# Fitting a minibinder to the conjugal transfer protein TrbB

An oily patch with charged residues beside it poses a double problem: a binder must cover the hydrophobic surface without leaving the charges short of partners. The conjugal transfer protein TrbB from Enterobacterales offered such a site to an 86-residue helical minibinder. All structures and outcomes here were computed, with a predicted interface rather than an experiment settling each comparison.

Target sequence: MLPVHLASASTLDEIRALESARRQPSQSQPELSQGRSAESVRAYSLPDGRQINVADYRIVLFMQASCHYCQQFDPQLIQLSTQTGFKVFPYTLDGQGDASFPDAIPAPRAVLDQFFGPGSNGVTPTTFLVNVNTLQSWPLAQGLTDMNSLLQRISQALMIK

Starting binder: QNMLENIFKYVRYLKKPMRNSNPGAKEFYKDQAKDALDDIAEEAKEISEELVEIVEEIKKFLENESFEEAKDALLELYLLFKALSQ

Backbone model:
């Protein structure tokens, strides 16, 4: 009988045991590089010299199609995303995307209340960074912010232990 | 609390199955990711239909091997779940 959560021994220990037991150093280690290419890796260099895989993160954006500051911010955020590889996860507060984020997801009321307070109309543009593997998050900016400042905030968030 | 544990379990197992050429390890990771996703789906039914809809999106993305989209949908699920649990 498997426990619903595999909550004992932790999932991490079980995975590591299986990888050690089954992952003989492959008879041909170069094939491992080919398997890795299926995972999409793009490195980003932090000021402290570390490299991180941008695919492990998302910039969560709250925007509105009618928002004047978003009209300046959103195209610049797209450029930053293209240049660095950090992908954007866009919520819209007015139900509509814009030219930069035509498929922005309408933010559920619960999400708006959680982030901006009960009954709030929200503030746009607002961004935070999320690690999609650990689900840790960091606030980045509230209001119009230039892209160099946004990158500095991303780097600062990722250098904090 | 249980939902968050299953989300972490799913993330770990989804991310690794293609790095190992060993068929037994691949099958184990796939089974564990499937089990975690099934647990997430059952928990979502007890919480809200919006969560169930997102879980169904994740299943569709996985069937199409759209792993980046599945990651985005998992983030959407997590953010909604955290909001509903507050």
């Amino acid at each position: 009988m498997l426990p619903v959560h595999l909550a004992s021994a932790s999932t991490l220990d079980e995975i590591r045991a299986l990888e050690s037991a089954r992952r003989q150093p492959s008879q041909s280690q170069p094939e491992l590089s080919q398997g890795r290419s299926a995972e999409s890796v793009r490195a980003y260099s932090l000021p402290d010299g570390r490299q991180i895989n941008v695919a492990d993160y998302r910039i969560v954006l709250f925007m509105q199609a009618s928002c004047h500051y978003c009209q300046q911010f959103d195209p610049q955020l797209i450029q930053l995303s293209t240049q660095t590889g950090f992908k954007v996860f866009p919520y819209t507060l007015d139900g509509q995307g814009d030219a930069s984020f035509p498929d922005a997801i309408p933010a559920p009321r619960a999400v708006l209340d959680q982030f901006f307070g009960p009954g709030s109309n929200g503030v746009t543009p607002t961004t935070f960074l999320v690690n999609v593997n650990t689900l840790q998050s960091w606030p980045l900016a509230q209001g119009l912010t230039d892209m160099n400042s946004l990158l500095q905030r991303i780097s600062q968030a990722l250098m904090i232990k | 609390q249980n939902m968050l544990e299953n989300i972490f379990k799913y993330v770990r197992y989804l991310k690794k199955p293609m790095r190992n050429s060993n068929p037994g390890a691949k099958e184990f990771y796939k089974d564990q990711a499937k089990d975690a996703l099934d647990d997430i789906a059952e928990e979502a039914k007890e919480i809200s239909e919006e969560l169930v809809e997102i879980v169904e999106e994740i299943k569709k993305f996985l069937e199409n091997e759209s792993f980046e989209e599945a990651k985005d949908a998992l983030l959407e699920l997590y953010l909604l779940f955290k909001a509903l649990s507050q």

The binder's helix 4 lay across the target's Arg58, Phe89, Tyr91 and Val130, while helix 1 touched the target's Asn133 to Leu135. Each step mutated the working design, meaning the best binder so far.

## 1. Lys15Arg and Leu79Phe

The complex with the Lys15Arg/Leu79Phe variant was predicted to be far tighter than the starting one. On helix 1, Arg15 rested against target Asn133, as lysine had. On helix 4, Leu79 had touched target Tyr91 and Phe128, whereas Phe79 nestled among target Val60, Phe89, Tyr91, Phe115 and Val130. The larger ring plausibly filled this hydrophobic pocket better, although the pose also shifted and binder Lys71 gained a salt bridge to target Glu39. Both mutations were carried forward.

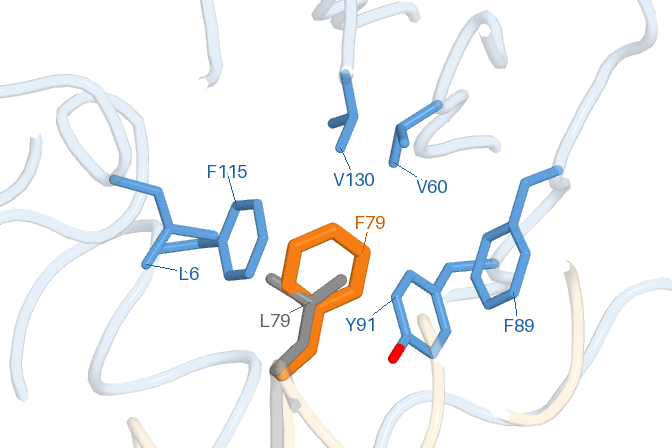
Leu79Phe near target Val60, Phe89, Tyr91 and Phe115, with the old binder overlaid on the new pose (old side chain gray, new orange, target residues blue). Throughout, dashed lines are the polar contacts of just the one model drawn; the text counts only contacts that most of the models share.

## 2. Glu76Leu and Phe79Tyr

Predicted binding after Glu76Leu and Phe79Tyr was far worse than that of the working design. On helix 4, Glu76 had lain against target Phe89 and Ile105, and Phe79 had filled the pocket. The variant had no reliable pose. Burying a tyrosine hydroxyl may have been costly, but its effect could not be separated from the leucine's.

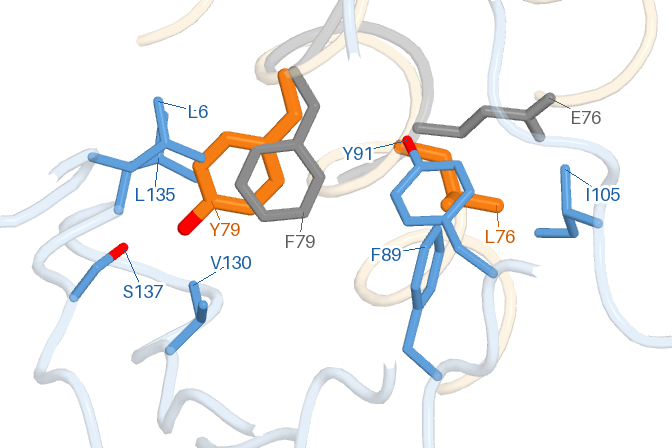
Phe79Tyr and Glu76Leu, superposed on the earlier pose, beside target Phe89, Tyr91, Ile105 and Val130.

## 3. Leu4Asn and Tyr78Ile

In simulations, the Leu4Asn/Tyr78Ile variant was predicted to bind less favorably than the working design. Leu4, early in helix 1, had only grazed target Glu14, and asparagine found no lasting partner. Ile78 on helix 4 still met target Leu135, perhaps covering it less well than the broad tyrosine ring. As the binder moved, its Glu68 and Lys71 lost backbone hydrogen bonds with the target.

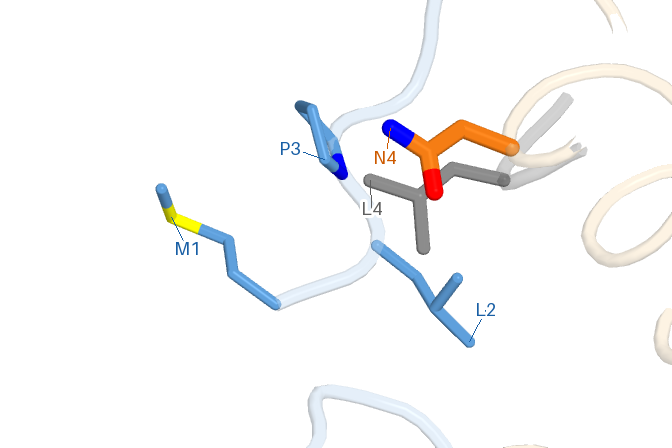
Leu4Asn near target Met1, Leu2 and Pro3, with the old binder overlaid on the new pose.

## 4. Leu75Phe and Leu84Gln

The Leu75Phe/Leu84Gln complex was expected to be far weaker than the working design's. Leu75, midway along helix 4, had fitted between target Arg58, Phe89, Val130 and Val132, while Leu84 merely brushed target Ala110. The variant could not be placed with confidence. Its more enclosed position made Phe75 the likelier cause, since a rigid ring needs room.

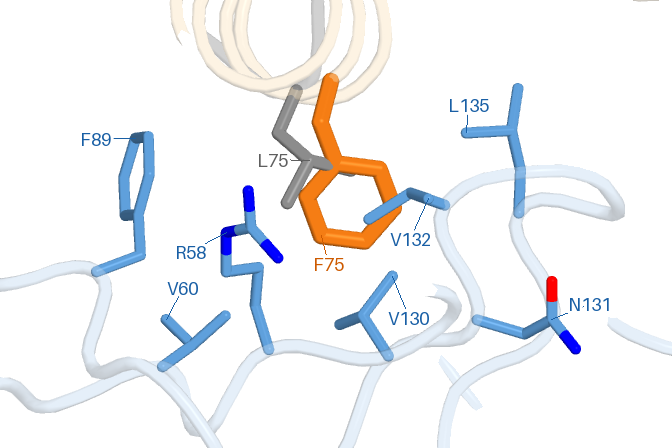
Leu75Phe, superposed on the earlier pose, among target Arg58, Phe89, Val130 and Val132.

## 5. Leu75Met and Lys82Leu

Modelled binding after Leu75Met and Lys82Leu fell far below that of the working design. Met75 reached target Val60 but gave up target Val132. Near the end of helix 4, Leu82 scarcely reached target Gln114, against which lysine had rested, and binder Lys71 lost its salt bridge in the shifted pose. Together with step 4, this suggested that position 75 needed leucine's branched shape as well as its hydrophobicity.

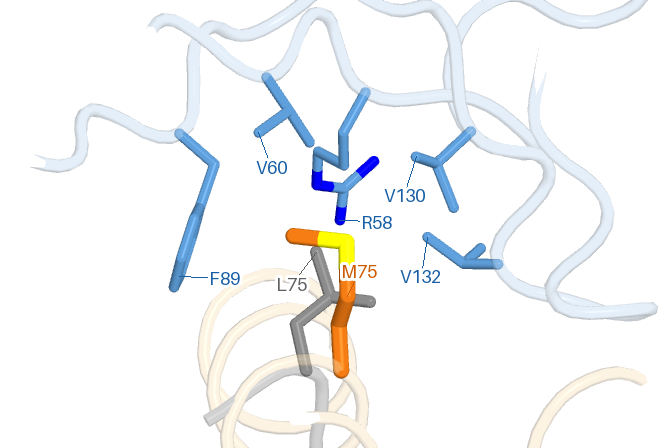
Leu75Met among target Arg58, Val60, Phe89 and Val132, with the old binder overlaid on the new pose.

## 6. Leu4Val and Glu68Tyr

The Leu4Val/Glu68Tyr variant was computed to bind far less favorably than the working design. Val4 lost leucine's faint touch on the target. Glu68, early in helix 4, had formed a salt bridge and a backbone hydrogen bond with target Arg58, whereas Tyr68 lay against target Glu39 instead. Removing a charged partner from the arginine probably helped unseat the helix.

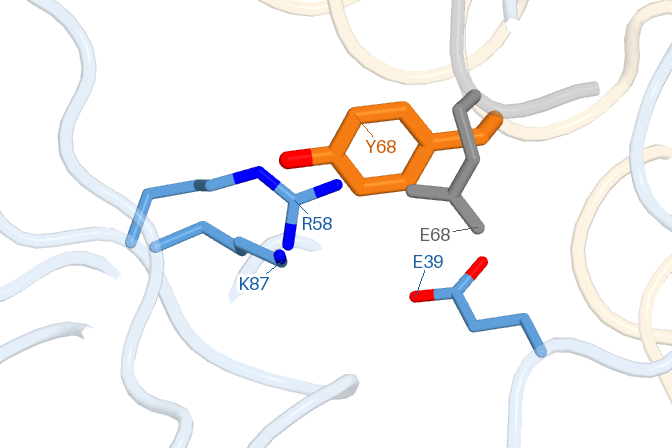
Glu68Tyr near target Glu39, Arg58 and Lys87, with the old binder overlaid on the new pose.

## 7. Glu68Ala and Ala83Phe

The complex with the Glu68Ala/Ala83Phe variant was computed to be far weaker than the working design's. No dependable pose emerged. Alanine could not replace the salt bridge from Glu68 to target Arg58. At the other end of helix 4, Ala83 had sat against target Ala110 and Val111, where phenylalanine may have been too bulky. Either change could have sufficed.

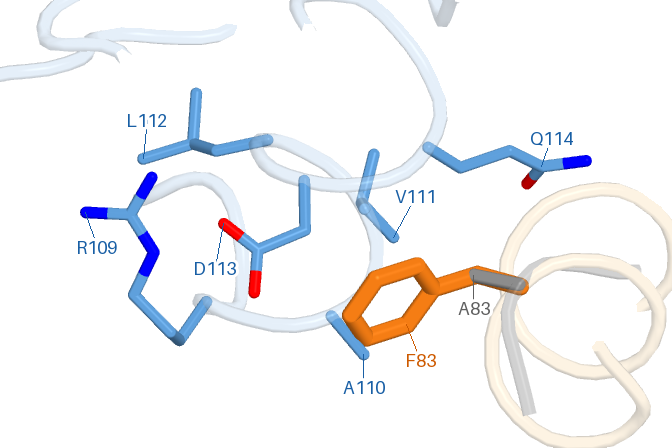
Ala83Phe, superposed on the earlier pose, against target Ala110, Val111 and Gln114.

## 8. Phe8Leu and Glu76Lys

Predicted binding after Phe8Leu and Glu76Lys was better than that of the working design. On helix 1, Phe8 had touched target Leu18, Thr134 and Leu135, while the smaller leucine kept only Leu135. Lys76 lay against target Phe89 and Ile105 just as glutamate had, despite the reversed charge. The pose shifted, but the contacts did not explain the gain. Both mutations joined the working design.

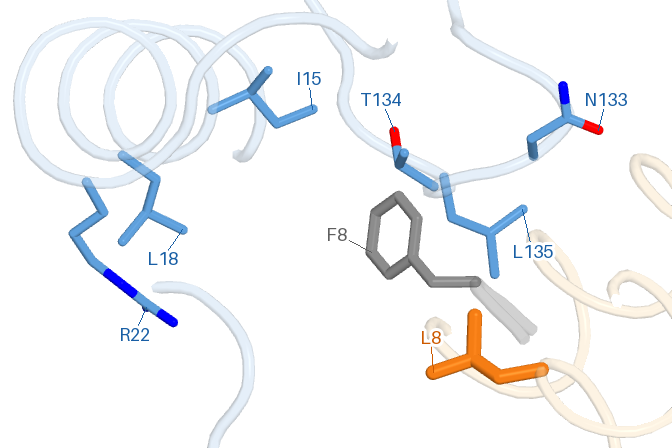
Phe8Leu beside target Leu18, Thr134 and Leu135.

## 9. Arg15Thr and Asp72Trp

In simulations, the Arg15Thr/Asp72Trp variant was predicted to bind far less favorably than the working design. Arg15 had reached target Asn133, while Asp72 on helix 4 had paired with target Arg58 and touched target Phe89. The variant lacked a credible pose. Threonine shortened the reach from helix 1, and tryptophan put a large neutral ring where a small acid had suited the arginine.

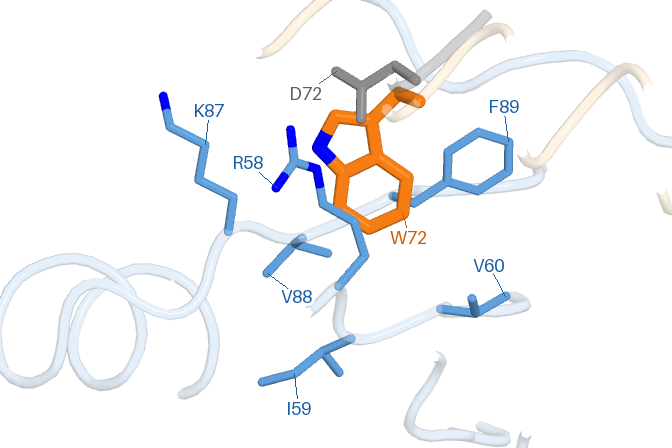
Asp72Trp, superposed on the earlier pose, near target Arg58, Lys87 and Phe89.

## 10. Val11Arg and Lys76Ala

The Val11Arg/Lys76Ala complex was predicted to be far looser than the working design's. On helix 1, Val11 had touched target Asn133, whereas Arg11 hydrogen-bonded to the backbone of target Val132. Ala76 kept target Phe89 but no longer reached target Ile105. In the shifted pose, binder Glu68 and Lys71 lost their backbone hydrogen bonds, so gains along helix 1 apparently failed to offset losses along helix 4.

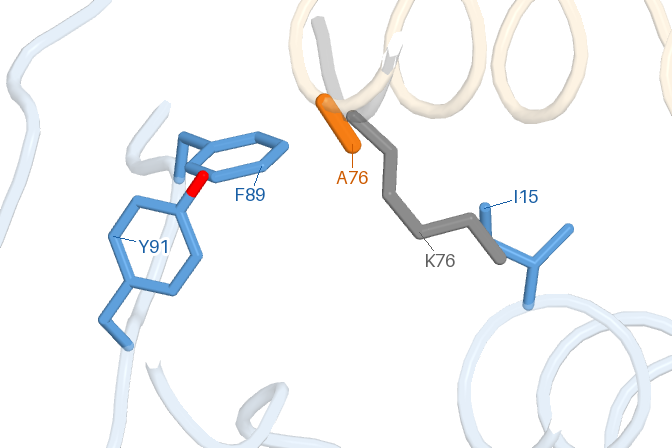
Lys76Ala near target Phe89 and Tyr91, with the old binder overlaid on the new pose.

## 11. Val11Asn and Glu68Trp

Computed binding after Val11Asn and Glu68Trp was worse than that of the working design. Asn11 stayed against target Asn133 and added a hydrogen bond to the backbone of target Val132. Trp68 traded target Arg58 and Lys87 for packing against target Glu39 and Ala55 and a hydrogen bond to the backbone of target Ala38. These new contacts may have partly compensated for the lost salt bridge.

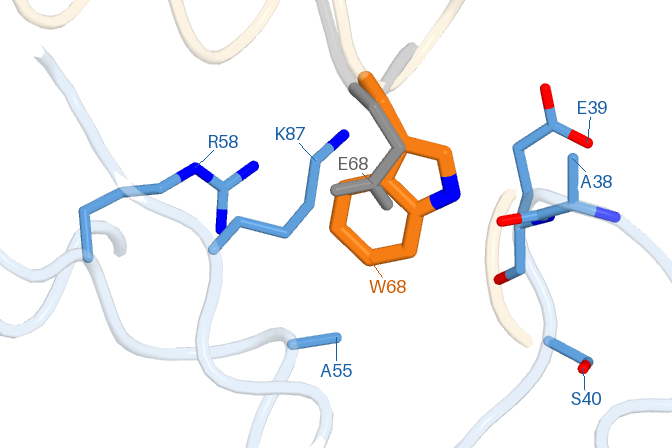
Glu68Trp among target Ala38, Glu39, Ala55, Arg58 and Lys87.

## 12. Met3Lys and Asp72Glu

The Met3Lys/Asp72Glu variant was expected to bind far less favorably than the working design. It settled into no trustworthy pose. Met3 on helix 1 had made no persistent target contact, which pointed toward position 72. Glutamate kept the charge but added a methylene, suggesting that the salt bridge to target Arg58 depended on aspartate's exact reach.

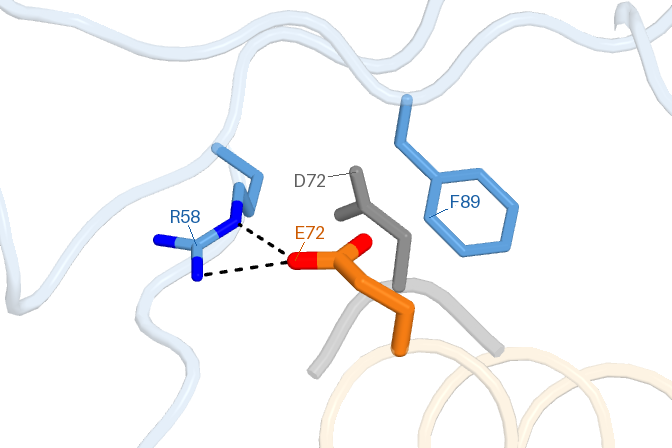
Asp72Glu beside target Arg58 and Phe89.

## 13. Val11Asp and Glu68Asp

The complex with the Val11Asp/Glu68Asp variant was modelled as far weaker than the working design's. Asp11 only skimmed target Asn133, where valine had packed, and Val132 beside it. Asp68 formed a salt bridge with target Lys87 but let go of Arg58, and binder Leu75 slipped off target Val132. The shorter acid seemed unable to do glutamate's job, although the new charge at position 11 may also have hurt.

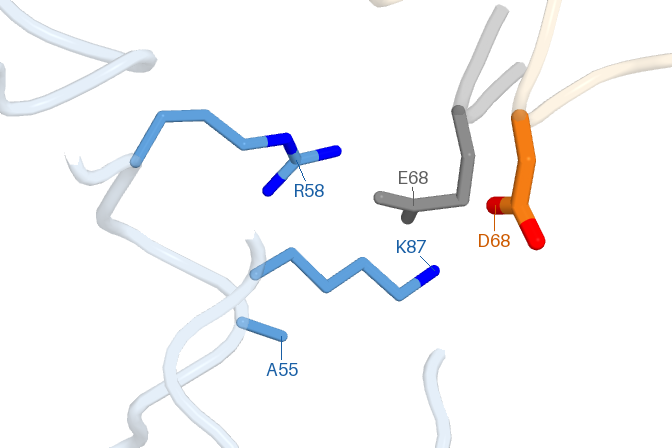
Glu68Asp near target Ala55, Arg58 and Lys87.

## 14. Asp72Ile and Lys82Ile

Expected binding after Asp72Ile and Lys82Ile was far worse than that of the working design. The variant's placement was uncertain. Isoleucine could not pair with target Arg58 as Asp72 had, and at position 82 it replaced the lysine lying against target Gln114. Two β-branched residues may also have made helix 4 less stable.

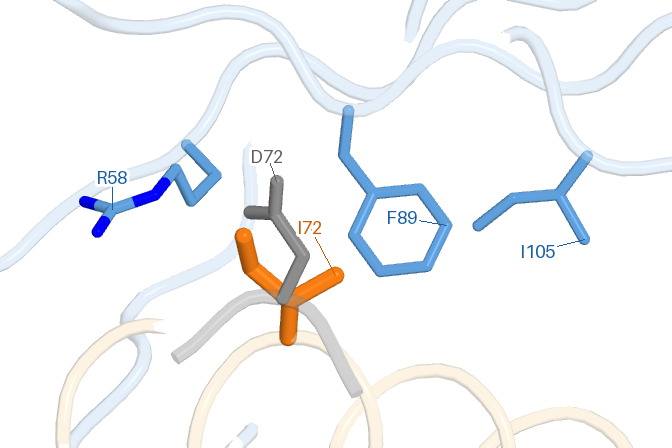
Asp72Ile near target Arg58, Phe89 and Ile105.

## 15. Pro17Ala and Lys71Leu

In simulations, the Pro17Ala/Lys71Leu variant was predicted to bind more favorably than the working design. Position 17 had no stable target contact either way, though alanine may have steadied helix 1. On helix 4, Lys71 had hydrogen-bonded to the backbone of target Ala55, but had also held a positive charge close to target Arg58. Leucine gave up that bond and kept the packing against target Val132, presumably relieving the repulsion.

As the pose adjusted, binder Arg15 gained a salt bridge to target Glu39 and a hydrogen bond to target Asn133, while binder Glu68 lost its backbone hydrogen bond. Both mutations were retained.

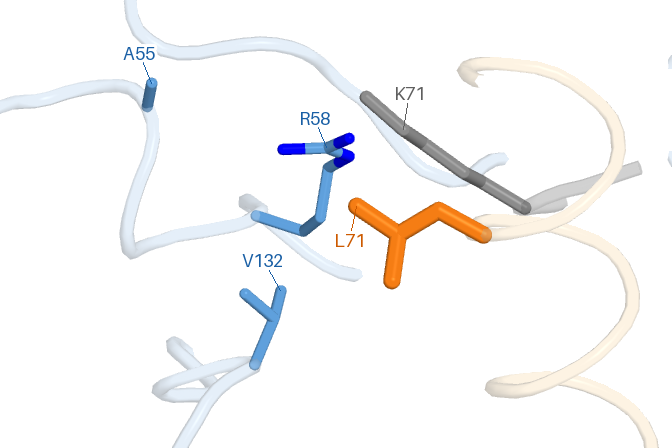
Lys71Leu beside target Ala55, Arg58 and Val132.

## 16. Phe28Tyr and Lys76Glu

The Phe28Tyr/Lys76Glu complex was predicted to be about as tight as the working design's. Neither ring at position 28, on helix 2, engaged the target consistently. Glu76 lay against target Phe89 and Ile105 as lysine had, suggesting that the hydrocarbon stem they share mattered more than the charge. The working design stayed unchanged.

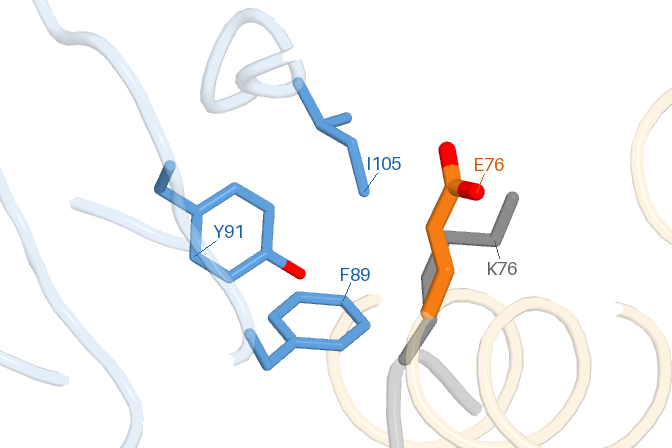
Lys76Glu against target Phe89, Tyr91 and Ile105.

## 17. Val11Ile and Lys76Glu

Predicted binding after Val11Ile and Lys76Glu was on par with that of the working design. Val11 by now only brushed target Val132 and Asn133, and the larger isoleucine reached target Leu135 without evident benefit. Glu76 again preserved the contacts with target Phe89 and Ile105. Neither mutation was kept.

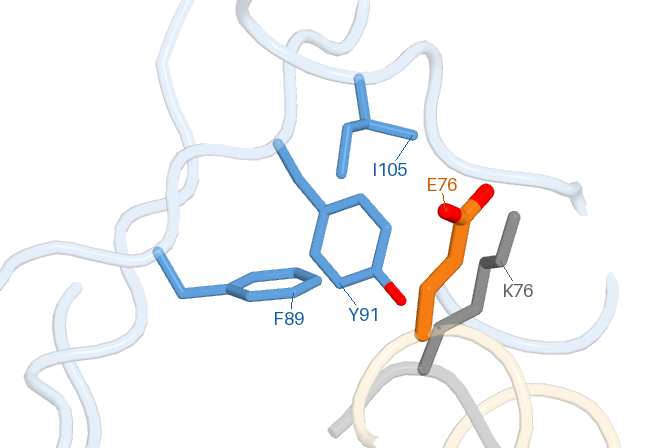
Lys76Glu with target Phe89, Tyr91 and Ile105 around it.

## What the predictions favor against TrbB

The best design came from step 15 and carried Phe8Leu, Lys15Arg, Pro17Ala, Lys71Leu, Glu76Lys and Leu79Phe. Its interface was modelled with confidence, and its predicted binding was far better than the starting binder's.

Final binder: QNMLENILKYVRYLRKAMRNSNPGAKEFYKDQAKDALDDIAEEAKEISEELVEIVEEIKKFLENESFEEALDALLKLYFLFKALSQ

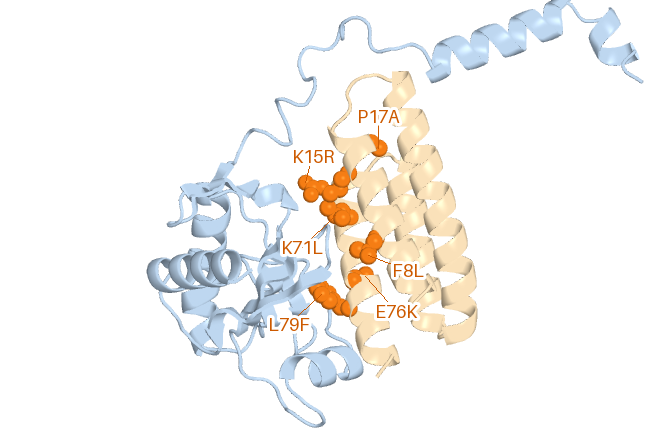
The final complex, with the target pale blue, the binder pale orange and side chains that differ from the start as orange spheres.

Because mutations came in pairs, each residue's role remained an inference. The predictions favored a hydrophobic face on the binder's helix 4: Phe79 in the target's aromatic pocket, Leu75 against target Phe89, Leu71 against target Val132, Tyr78 over target Leu135 and a small Ala83 beside target Val111. Next to that face, they favored acids of particular lengths, Glu68 and Asp72, both pairing with target Arg58.

At the edges, the preferred binder had Leu8 on target Leu135, Arg15 reaching target Glu39, Asp56 and Asn133, and Lys82 along target Gln114. Position 76 accepted lysine or glutamate, and position 11 valine or isoleucine.

The predictions argued against removing or resizing either acid, or placing a positive charge close to target Arg58. They also disfavored variants with a hydroxyl at binder position 79, bulky rings at 75 or 83, or polar residues at 11.